Engineer: The target is a bacterial thioesterase-like protein, possibly one domain of it: MTGGHGGAEPNGGPALHREAVRPEWIDYNGHMNLAYYLLAFDHATDALQDVVGLDAGYREATGGSVFVAEAHLTYASEVMPGEEIRIRTRVLDVDGKRLHLFHEMFAGPENAQEPGRLAATSELMILHVDLADRRTTPFPARVRERLEGMKAAQSAVPPPPQAGRRIEMKKKI

The starting design is a 64-residue minibinder: MKYKRRFKVRKDQYLEVVNAFMQFMGLEMIIVFPFNSDYVYIDVFSDDEEVLDEIEKLYKELQQ

A model of the two together, with the target as the first chain:
């Protein structure tokens, strides 16, 4: 009975992004080049945006988009040729125009309980912006509701220890 | 971490610079993207000030 809780919630759900490591991503040392860690995290951020309605159609219809204001990167292990990477994405916080995301990249063999070896993390502060005005603007209500829903759904799993060390969303007092 | 250095880097160059800096062990990095800017800031943290001195030398070489 109690064991079922541990199996259902520990990892915060399935990865939003999965990607095979391509041969051109491998540097002269035989490991994945750091630039491609960043590219893979960008793909995961795009996947999050698509899920919550901040996709290409949204940008064309409204002129609204997102802007990464800060990124905190950690590298935990190298990624090898032929591995698959999987990126879990958590909404740590959201307010009227700011989104605090946390990505975890896992590599290597996975099973039902283990997503693989932690390879890297990316913590982002993202702003919603109006492209024409080049100013920050509030998220649409529907988008914010979806982001709040993701945050709430993930709240049962403790934040990763890397999260919040360097980036925080300061609250209005 | 005890020590921090901030490096100003052109927006079209920052991935190359981040890649070069990550050759050093024991670092944390924050990339700050000022809105409407052609530059980013890379804040590098380490407990070893000599590592940051080496990173600063590398940064100056990359700016040439």
């Amino acid at each position: 009975m109690t064991g079922g809780h541990g199996g259902a919630e520990p990892n915060g759900g399935p990865a939003l992004h999965r990607e095979a490591v391509r041969p051109e991503w491998i540097d002269y040392n035989g490991h994945m080049n750091l630039a491609y860690y960043l590219l893979a995290f960008d793909h995961a951020t795009d996947a999050l945006q698509d899920v919550v309605g901040l996709d290409a159609g949204y940008r064309e219809a409204t002129g609204g988009s997102v802007f990464v204001a800060e990124a905190h990167l950690t590298y935990a292990s190298e990624v090898m040729p032929g591995e698959e990477i999987r990126i879990r994405t958590r909404v740590l916080d959201v307010d009227g125009k700011r989104l605090h995301l946390f990505h975890e990249m896992f590599a290597g063999p996975e099973n039902a309980q283990e997503p693989g070896r932690l390879a890297a993390t990316s913590e982002l502060m993202i702003l919603h912006v109006d492209l024409a005005d080049r100013r920050t603007t509030p998220f649409p209500a529907r988008v914010r509701e979806r982001l709040e829903g993701m945050k709430a759904a993930q709240s049962a799993v403790p934040p990763p220890p890397q999260a919040g060390r360097r980036i925080e969303m300061k609250k209005k007092i | 971490m005890k020590y921090k250095r901030r490096f100003k880097v052109r927006k079209d160059q920052y991935l190359e610079v981040v890649n070069a800096f990550m050759q050093f062990m024991g670092l944390e990095m924050i990339i700050v993207f000022p809105f409407n800017s052609d530059y980013v800031y890379i804040d590098v943290f380490s407990d070893d000030e000599e590592v940051l001195d080496e990173i600063e030398k590398l940064y100056k070489e990359l700016q040439q």

How does it sit?

Analyst: Its second strand pairs with a target strand, through backbone hydrogen bonds from binder Met29, Ile31 and Phe33 to target Leu73, Ala71 and Ala69. The binder's first helix and the loop after that strand add further contacts. All structures and outcomes here come from computation, with nothing measured.

Engineer: The first mutant changes binder glutamate 28 to valine and asparagine 36 to tyrosine. What happens?

Analyst: Glu28 forms salt bridges with target Arg165 and Arg166, while Asn36 hydrogen-bonds to target Arg134. Predicted affinity is far lower, and the model cannot place the binder reliably. Losing polar contacts at both ends of the strand may be responsible.

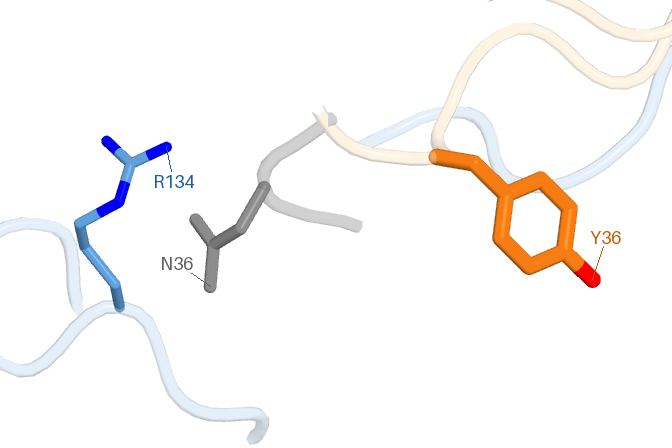
Asparagine 36 to tyrosine is overlaid on the earlier pose near target Arg134, with the old side chain gray, the new one orange and the target blue. In every panel, a dashed line is a polar contact in that particular model; the text goes by what most predictions agree on, which may be fewer bonds.

Engineer: What about glutamate 16 to lysine, methionine 22 to tryptophan and phenylalanine 35 to leucine?

Analyst: Glu16 has no lasting contact, Met22 rests on target Tyr75, and Phe35 lies against target Phe67, Val129, Arg134 and Arg135. The combination is predicted to stabilize the complex and becomes the parent sequence, the base for subsequent mutants. Trp22 reaches target Leu34, Leu73 and Thr74 as well as Tyr75, Leu35 gives up target Val129, and Lys16 stays free. The broader tryptophan contact may help, but its effect is not isolated.

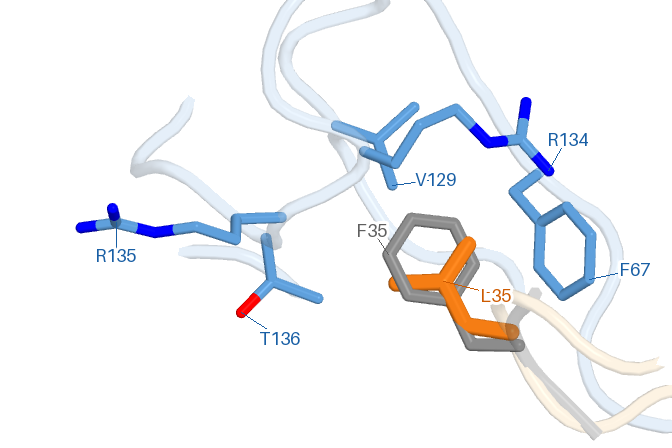
Phenylalanine 35 to leucine is shown with target Phe67, Val129, Arg134 and Arg135.

Engineer: And lysine 4 to alanine with methionine 29 to leucine?

Analyst: Lys4, in the first strand, has no steady partner, and Met29 pairs with the backbone of target Leu73. This mutant is superior by the score, so both substitutions carry forward. Leu29 keeps the pairing and Ala4 adds no contact, which leaves the gain unexplained.

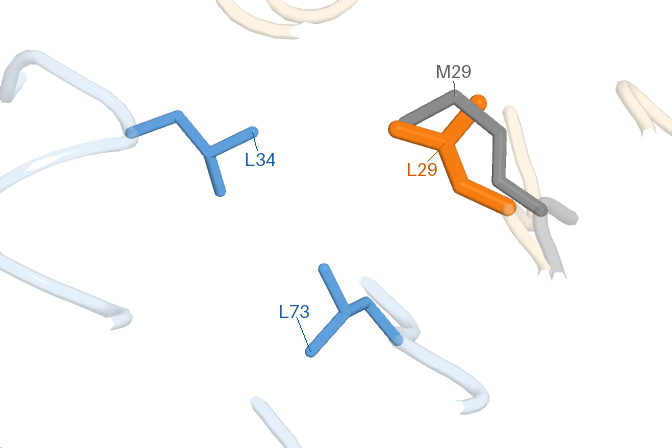
Methionine 29 to leucine is shown with target Leu34 and Leu73.

Engineer: How do leucine 15 to alanine, glutamate 28 to isoleucine and leucine 35 to alanine fare?

Analyst: Leu15 grazes target Leu38, and Leu35 touches target Phe67. In this parent sequence, Glu28 hydrogen-bonds to target His72 and contacts Thr74, besides making its salt bridges. The mutant is far less likely to bind, by the model, and has no dependable pose. Lost charge and reduced packing could both contribute.

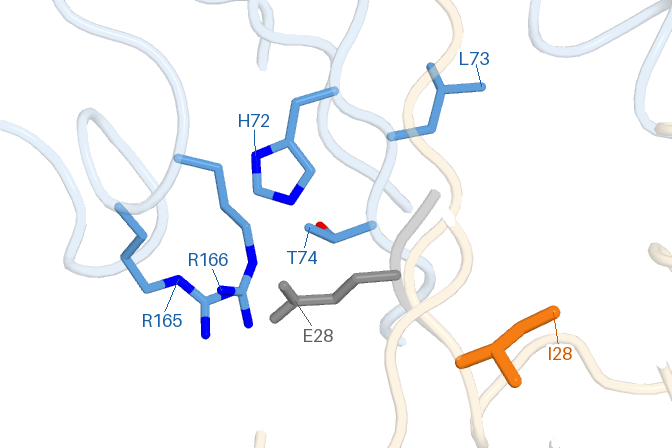
Glutamate 28 to isoleucine is overlaid on the earlier pose near target His72, Arg165 and Arg166.

Engineer: What does phenylalanine 33 to isoleucine do alone?

Analyst: Phe33 covers target Phe67, Val68 and Ala69. Predicted affinity decreases. Ile33 retains the backbone bond but loses target Val68, suggesting that a branched side chain covers this patch less well than a flat ring.

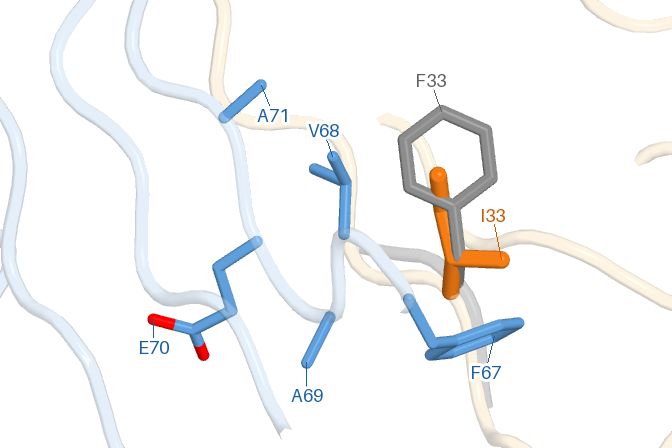
Phenylalanine 33 to isoleucine is shown with target Phe67, Val68 and Ala69.

Engineer: Take glutamine 23 to arginine, methionine 25 to leucine and glutamine 63 to methionine.

Analyst: Gln23 brushes target Asp27, Met25 leans on target Tyr75, and Gln63 in the second helix has no regular contact. Predicted affinity is essentially unchanged, and the parent sequence stays. Leu25 still meets Tyr75, plausibly a like-for-like hydrophobic exchange, while neither Arg23 nor Met63 engages the target.

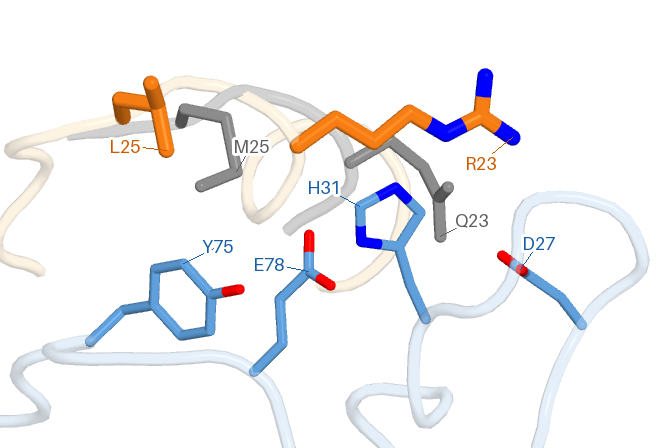
Methionine 25 to leucine and glutamine 23 to arginine are shown with target Asp27, His31, Tyr75 and Glu78.

Engineer: What about leucine 15 to proline with glutamate 28 to arginine?

Analyst: Leu15 only skims target Leu38, whereas Glu28 engages target His72, Thr74, Arg165 and Arg166. The pair is predicted to destabilize the complex greatly. Arg28 puts positive charge beside target Arg165, which probably repels it. Pro15 has no steady contact and may also strain the helix.

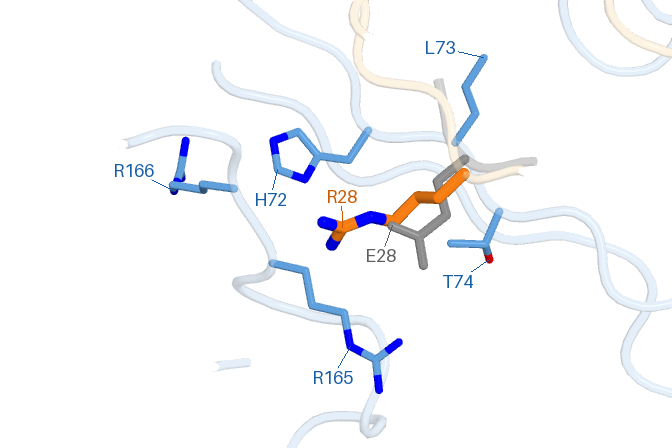
Glutamate 28 to arginine is shown with target Thr74, Arg165 and Arg166.

Engineer: And glutamate 28 to glutamine, isoleucine 31 to phenylalanine and leucine 35 to valine?

Analyst: Glu28 bridges the two target arginines, Ile31 pairs with target Ala71, and Leu35 meets target Phe67. The result is far inferior by the score, with no trustworthy placement. Glutamine keeps glutamate's shape without its charge, but the other substitutions could matter too.

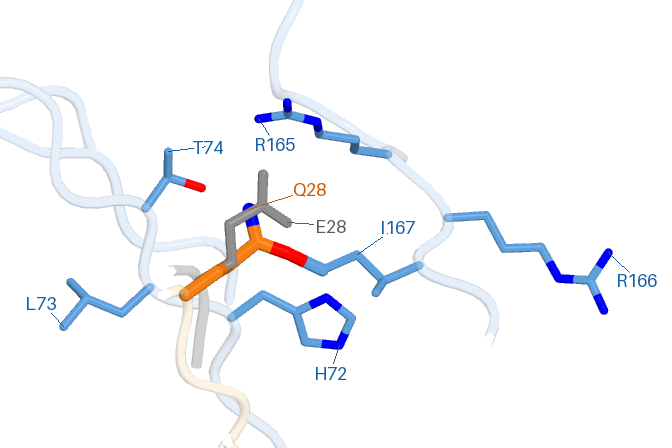
Glutamate 28 to glutamine is shown with target His72, Arg165, Arg166 and Ile167.

Engineer: How does glutamate 28 to tyrosine do by itself?

Analyst: Glu28 has its hydrogen bond to target His72 and its salt bridges. Predicted affinity decreases sharply. Tyr28 still bonds to His72 and touches target Leu73, so the likely cost is losing negative charge near the arginines.

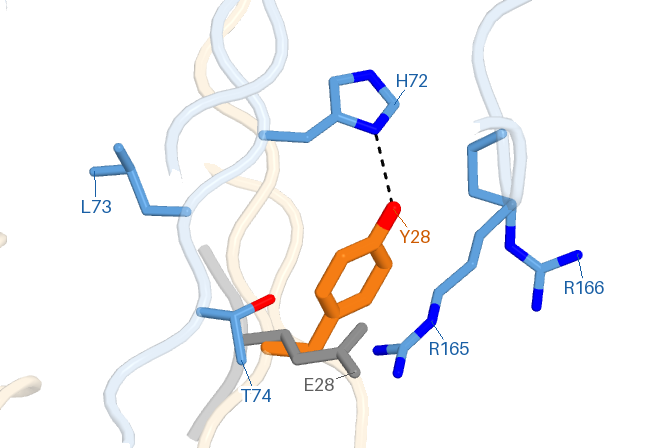
Glutamate 28 to tyrosine is shown with target His72, Leu73, Arg165 and Arg166.

Engineer: Consider glutamate 28 to leucine, leucine 29 to glutamine and asparagine 36 to aspartate.

Analyst: The original residues respectively engage the target's arginine pair, Leu73 backbone and Arg134. By the model, this mutant is much less likely to bind. No clear pose emerges, so blaming the missing carboxylate at 28 is only an inference.

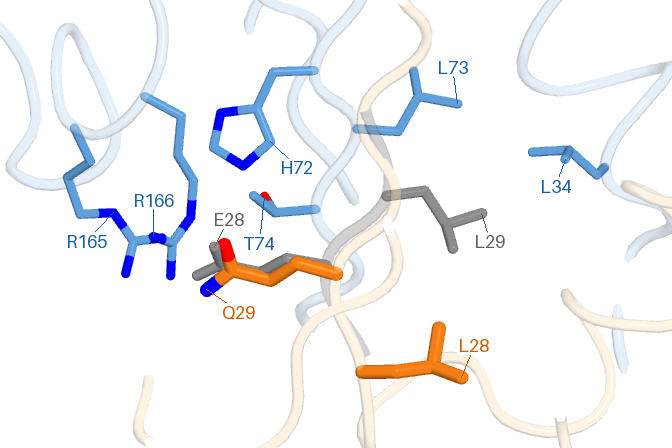
Leucine 29 to glutamine and glutamate 28 to leucine are overlaid on the earlier pose near target Leu34, Leu73, Arg165 and Arg166.

Engineer: What about glutamate 28 to arginine on its own?

Analyst: Again Glu28 starts against target His72, Thr74, Arg165 and Arg166. Predicted affinity is much lower. Arg28 keeps only the His72 hydrogen bond. Reversing the charge appears sufficient for a large loss, even without a proline in the helix.

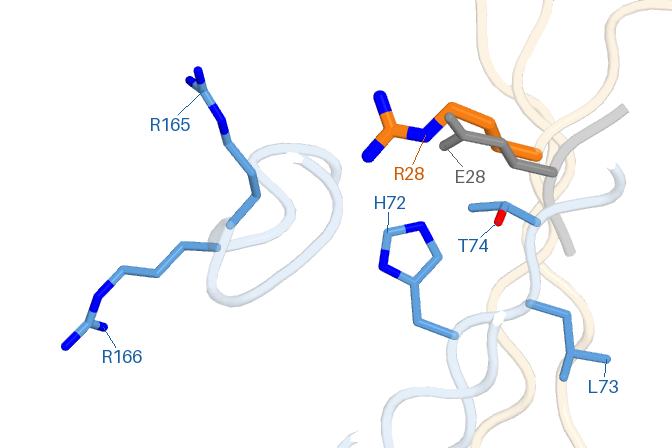
Glutamate 28 to arginine is shown with target His72, Arg165 and Arg166.

Engineer: And leucine 29 to tyrosine, phenylalanine 33 to tyrosine and asparagine 36 to leucine?

Analyst: Leu29 and Phe33 pair with target Leu73 and Ala69, and Asn36 hydrogen-bonds to target Arg134. These substitutions are predicted to destabilize the complex severely. Both tyrosines preserve the pairing, while Leu36 touches Arg134 without the hydrogen bonds. That loss may matter, as may binder Trp22 parting from target Leu73.

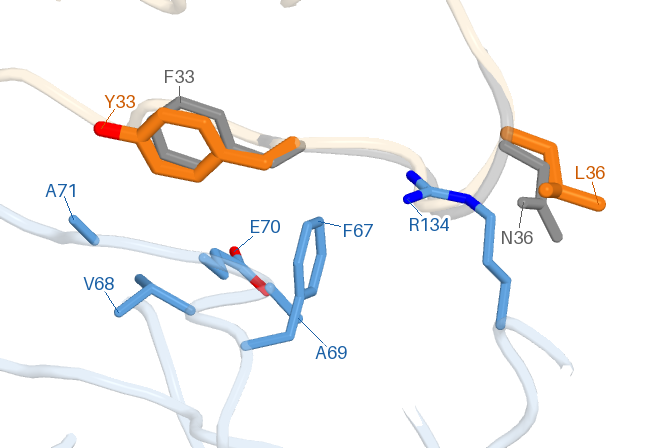
Phenylalanine 33 to tyrosine and asparagine 36 to leucine are shown with target Phe67, Ala69 and Arg134.

Engineer: What follows from glutamate 28 to isoleucine with phenylalanine 33 to proline?

Analyst: Glu28 supplies the salt bridges, and Phe33 bonds to the backbone of target Ala69. This mutant is far inferior by the score, and its position is unresolved. Proline lacks an amide hydrogen, so disrupted strand pairing could compound the lost charge.

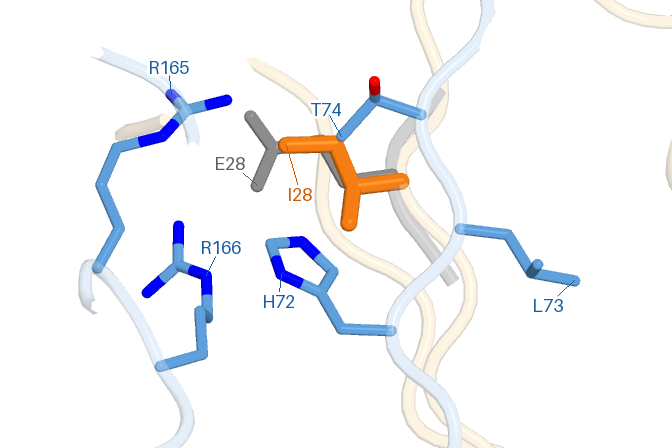
Glutamate 28 to isoleucine is overlaid on the earlier pose near target His72, Thr74, Arg165 and Arg166.

Engineer: How about glutamate 28 to glutamine with leucine 35 to histidine?

Analyst: Glu28 faces the target arginines, and Leu35 rests against target Phe67. Predicted affinity decreases steeply, with no convincing pose. A neutral amide again seems a poor stand-in for the acid, although histidine's share cannot be separated.

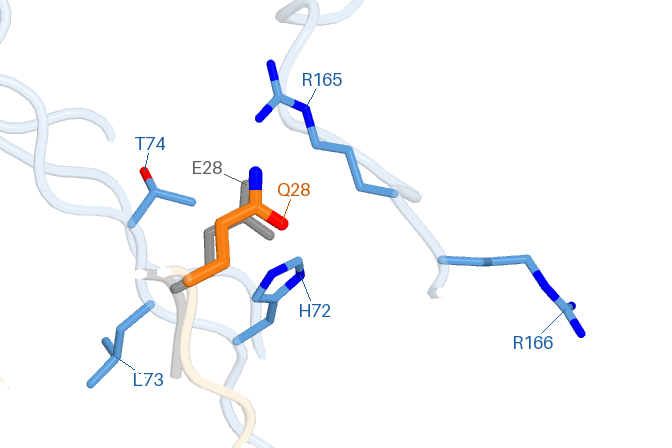
Glutamate 28 to glutamine is shown with target His72, Arg165 and Arg166.

Engineer: What does valine 18 to proline do?

Analyst: Val18, in the first helix, touches target Leu34. The mutant is less likely to bind, by the model. Pro18 keeps that contact, but binder Glu28 and Ile30 lose their interactions with target Arg166, while new contacts form elsewhere. Proline may distort the helix and shift the interface.

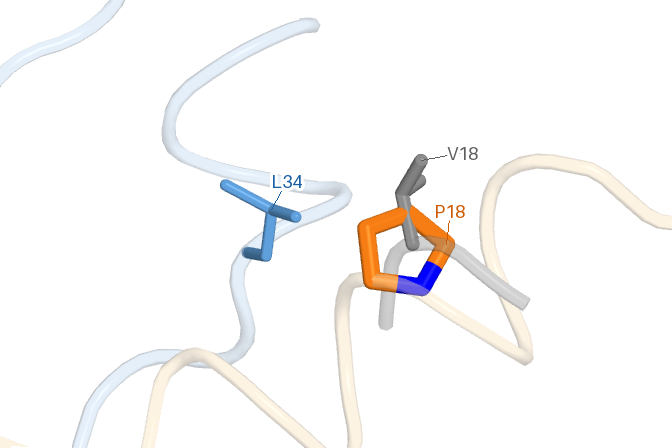
Valine 18 to proline is shown with target Leu34.

Engineer: And leucine 27 to tryptophan with glutamate 28 to threonine?

Analyst: Leu27, in a loop, lightly contacts target Tyr75, next to the salt-bridging Glu28. Predicted affinity is far lower, and the binder finds no settled placement. This fits the other losses of the acid, though tryptophan's bulk might add to it.

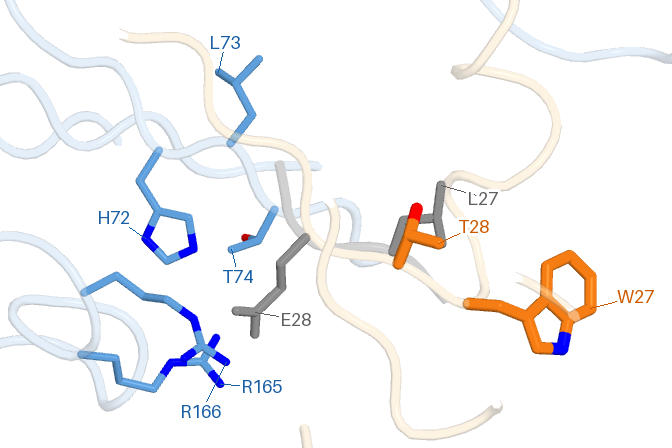
Glutamate 28 to threonine and leucine 27 to tryptophan are overlaid on the earlier pose near target His72, Thr74, Arg165 and Arg166.

Engineer: Take tryptophan 22 to glycine with isoleucine 30 to lysine.

Analyst: Trp22 spreads over target Leu34, Tyr37, Leu73 and Tyr75, and Ile30 sits against target His72 and Arg166. Predicted affinity increases, making this the parent sequence. Gly22 hardly reaches target Leu34, but Lys30 forms a salt bridge with target Glu70 and hydrogen-bonds to the Arg166 backbone. Those bonds may outweigh the lost packing, though neither substitution is tested alone.

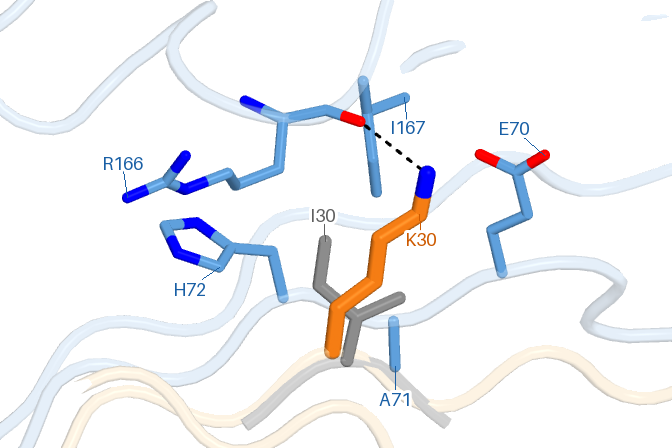
Isoleucine 30 to lysine is shown with target Glu70, His72 and Arg166.

Engineer: What about glutamate 28 to aspartate?

Analyst: Glu28 still contacts target His72, Thr74, Arg165 and Arg166. The substitution is predicted to stabilize the complex and is kept. Asp28 stays on Thr74 and hydrogen-bonds to the backbone of target Tyr75, giving up the His72 bond and both salt bridges. Those direct bridges are therefore dispensable here. The shorter acid plausibly gains a well-placed bond while still suiting a positive neighborhood.

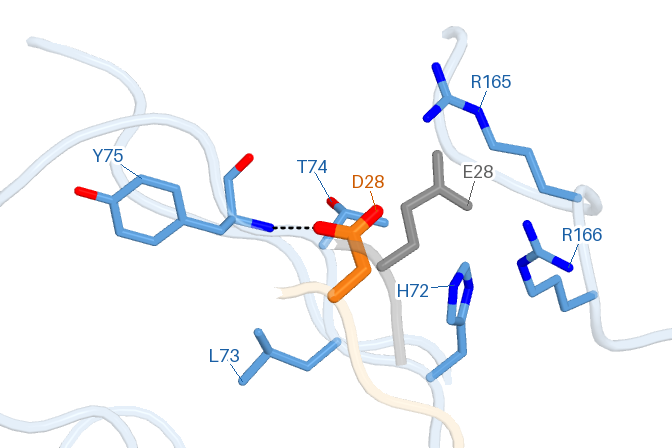
Glutamate 28 to aspartate is shown with target Thr74, Tyr75, Arg165 and Arg166.

Engineer: And methionine 25 to aspartate with aspartate 28 to leucine?

Analyst: Met25 lies against target Tyr75 and Glu78, and Asp28 holds target Thr74 and Tyr75. The mutant is far inferior by the score. Asp25 brings negative charge close to Glu78, and Leu28 only skims target Leu73 and Thr74. Repulsion and the lost acid at 28 are both plausible causes.

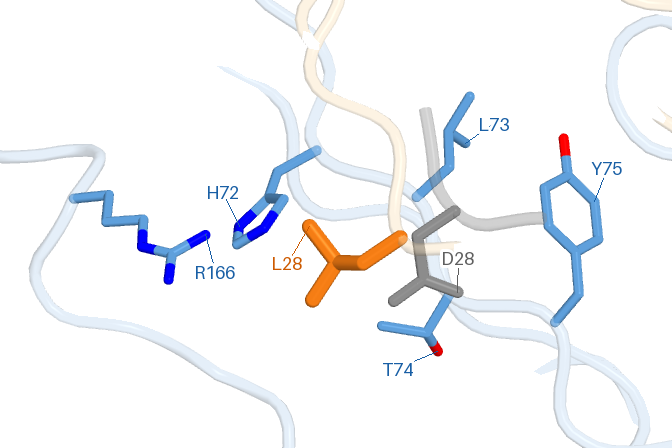
Aspartate 28 to leucine is shown with target Leu73, Thr74 and Tyr75.

Engineer: Which design comes out best?

Analyst: The parent sequence carrying Ala4, Lys16, Gly22, Asp28, Leu29, Lys30 and Leu35 is far superior to the start by the score, with a confidently predicted interface: MKYARRFKVRKDQYLKVVNAFGQFMGLDLKIVFPLNSDYVYIDVFSDDEEVLDEIEKLYKELQQ

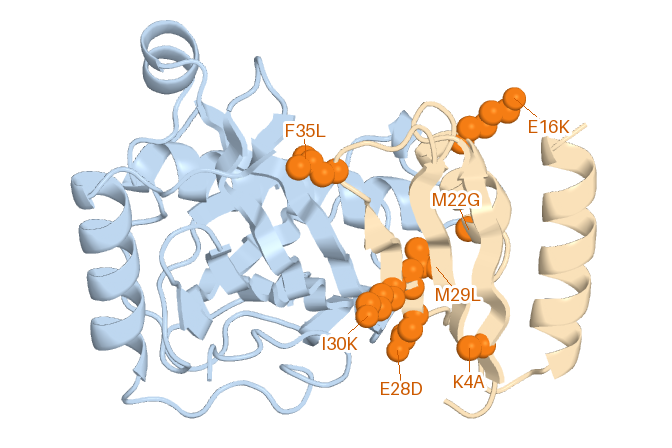
The final complex shows the target in pale blue, the binder in pale orange and the side chains that differ from the start as orange spheres.

Engineer: So what does this target want from a binder?

Analyst: The predictions favor a strand whose positions 29, 31 and 33 pair with target Leu73, Ala71 and Ala69. The clearest side-chain preference is an acid at binder position 28, with aspartate ahead of glutamate in the one comparison. Phenylalanine is preferred to isoleucine at 33, over target Phe67 and Val68.

With less certainty, since the evidence comes from combined substitutions, they favor lysine at 30 beside target Glu70, a hydrogen-bonding asparagine at 36 for target Arg134, and hydrophobic residues at 25 and 35 against target Tyr75 and Phe67. A large side chain at 22 is not required, at least alongside Lys30.

They argue against neutral or positive residues at 28, proline in the first helix, and possibly proline in the pairing strand or an acid facing target Glu78.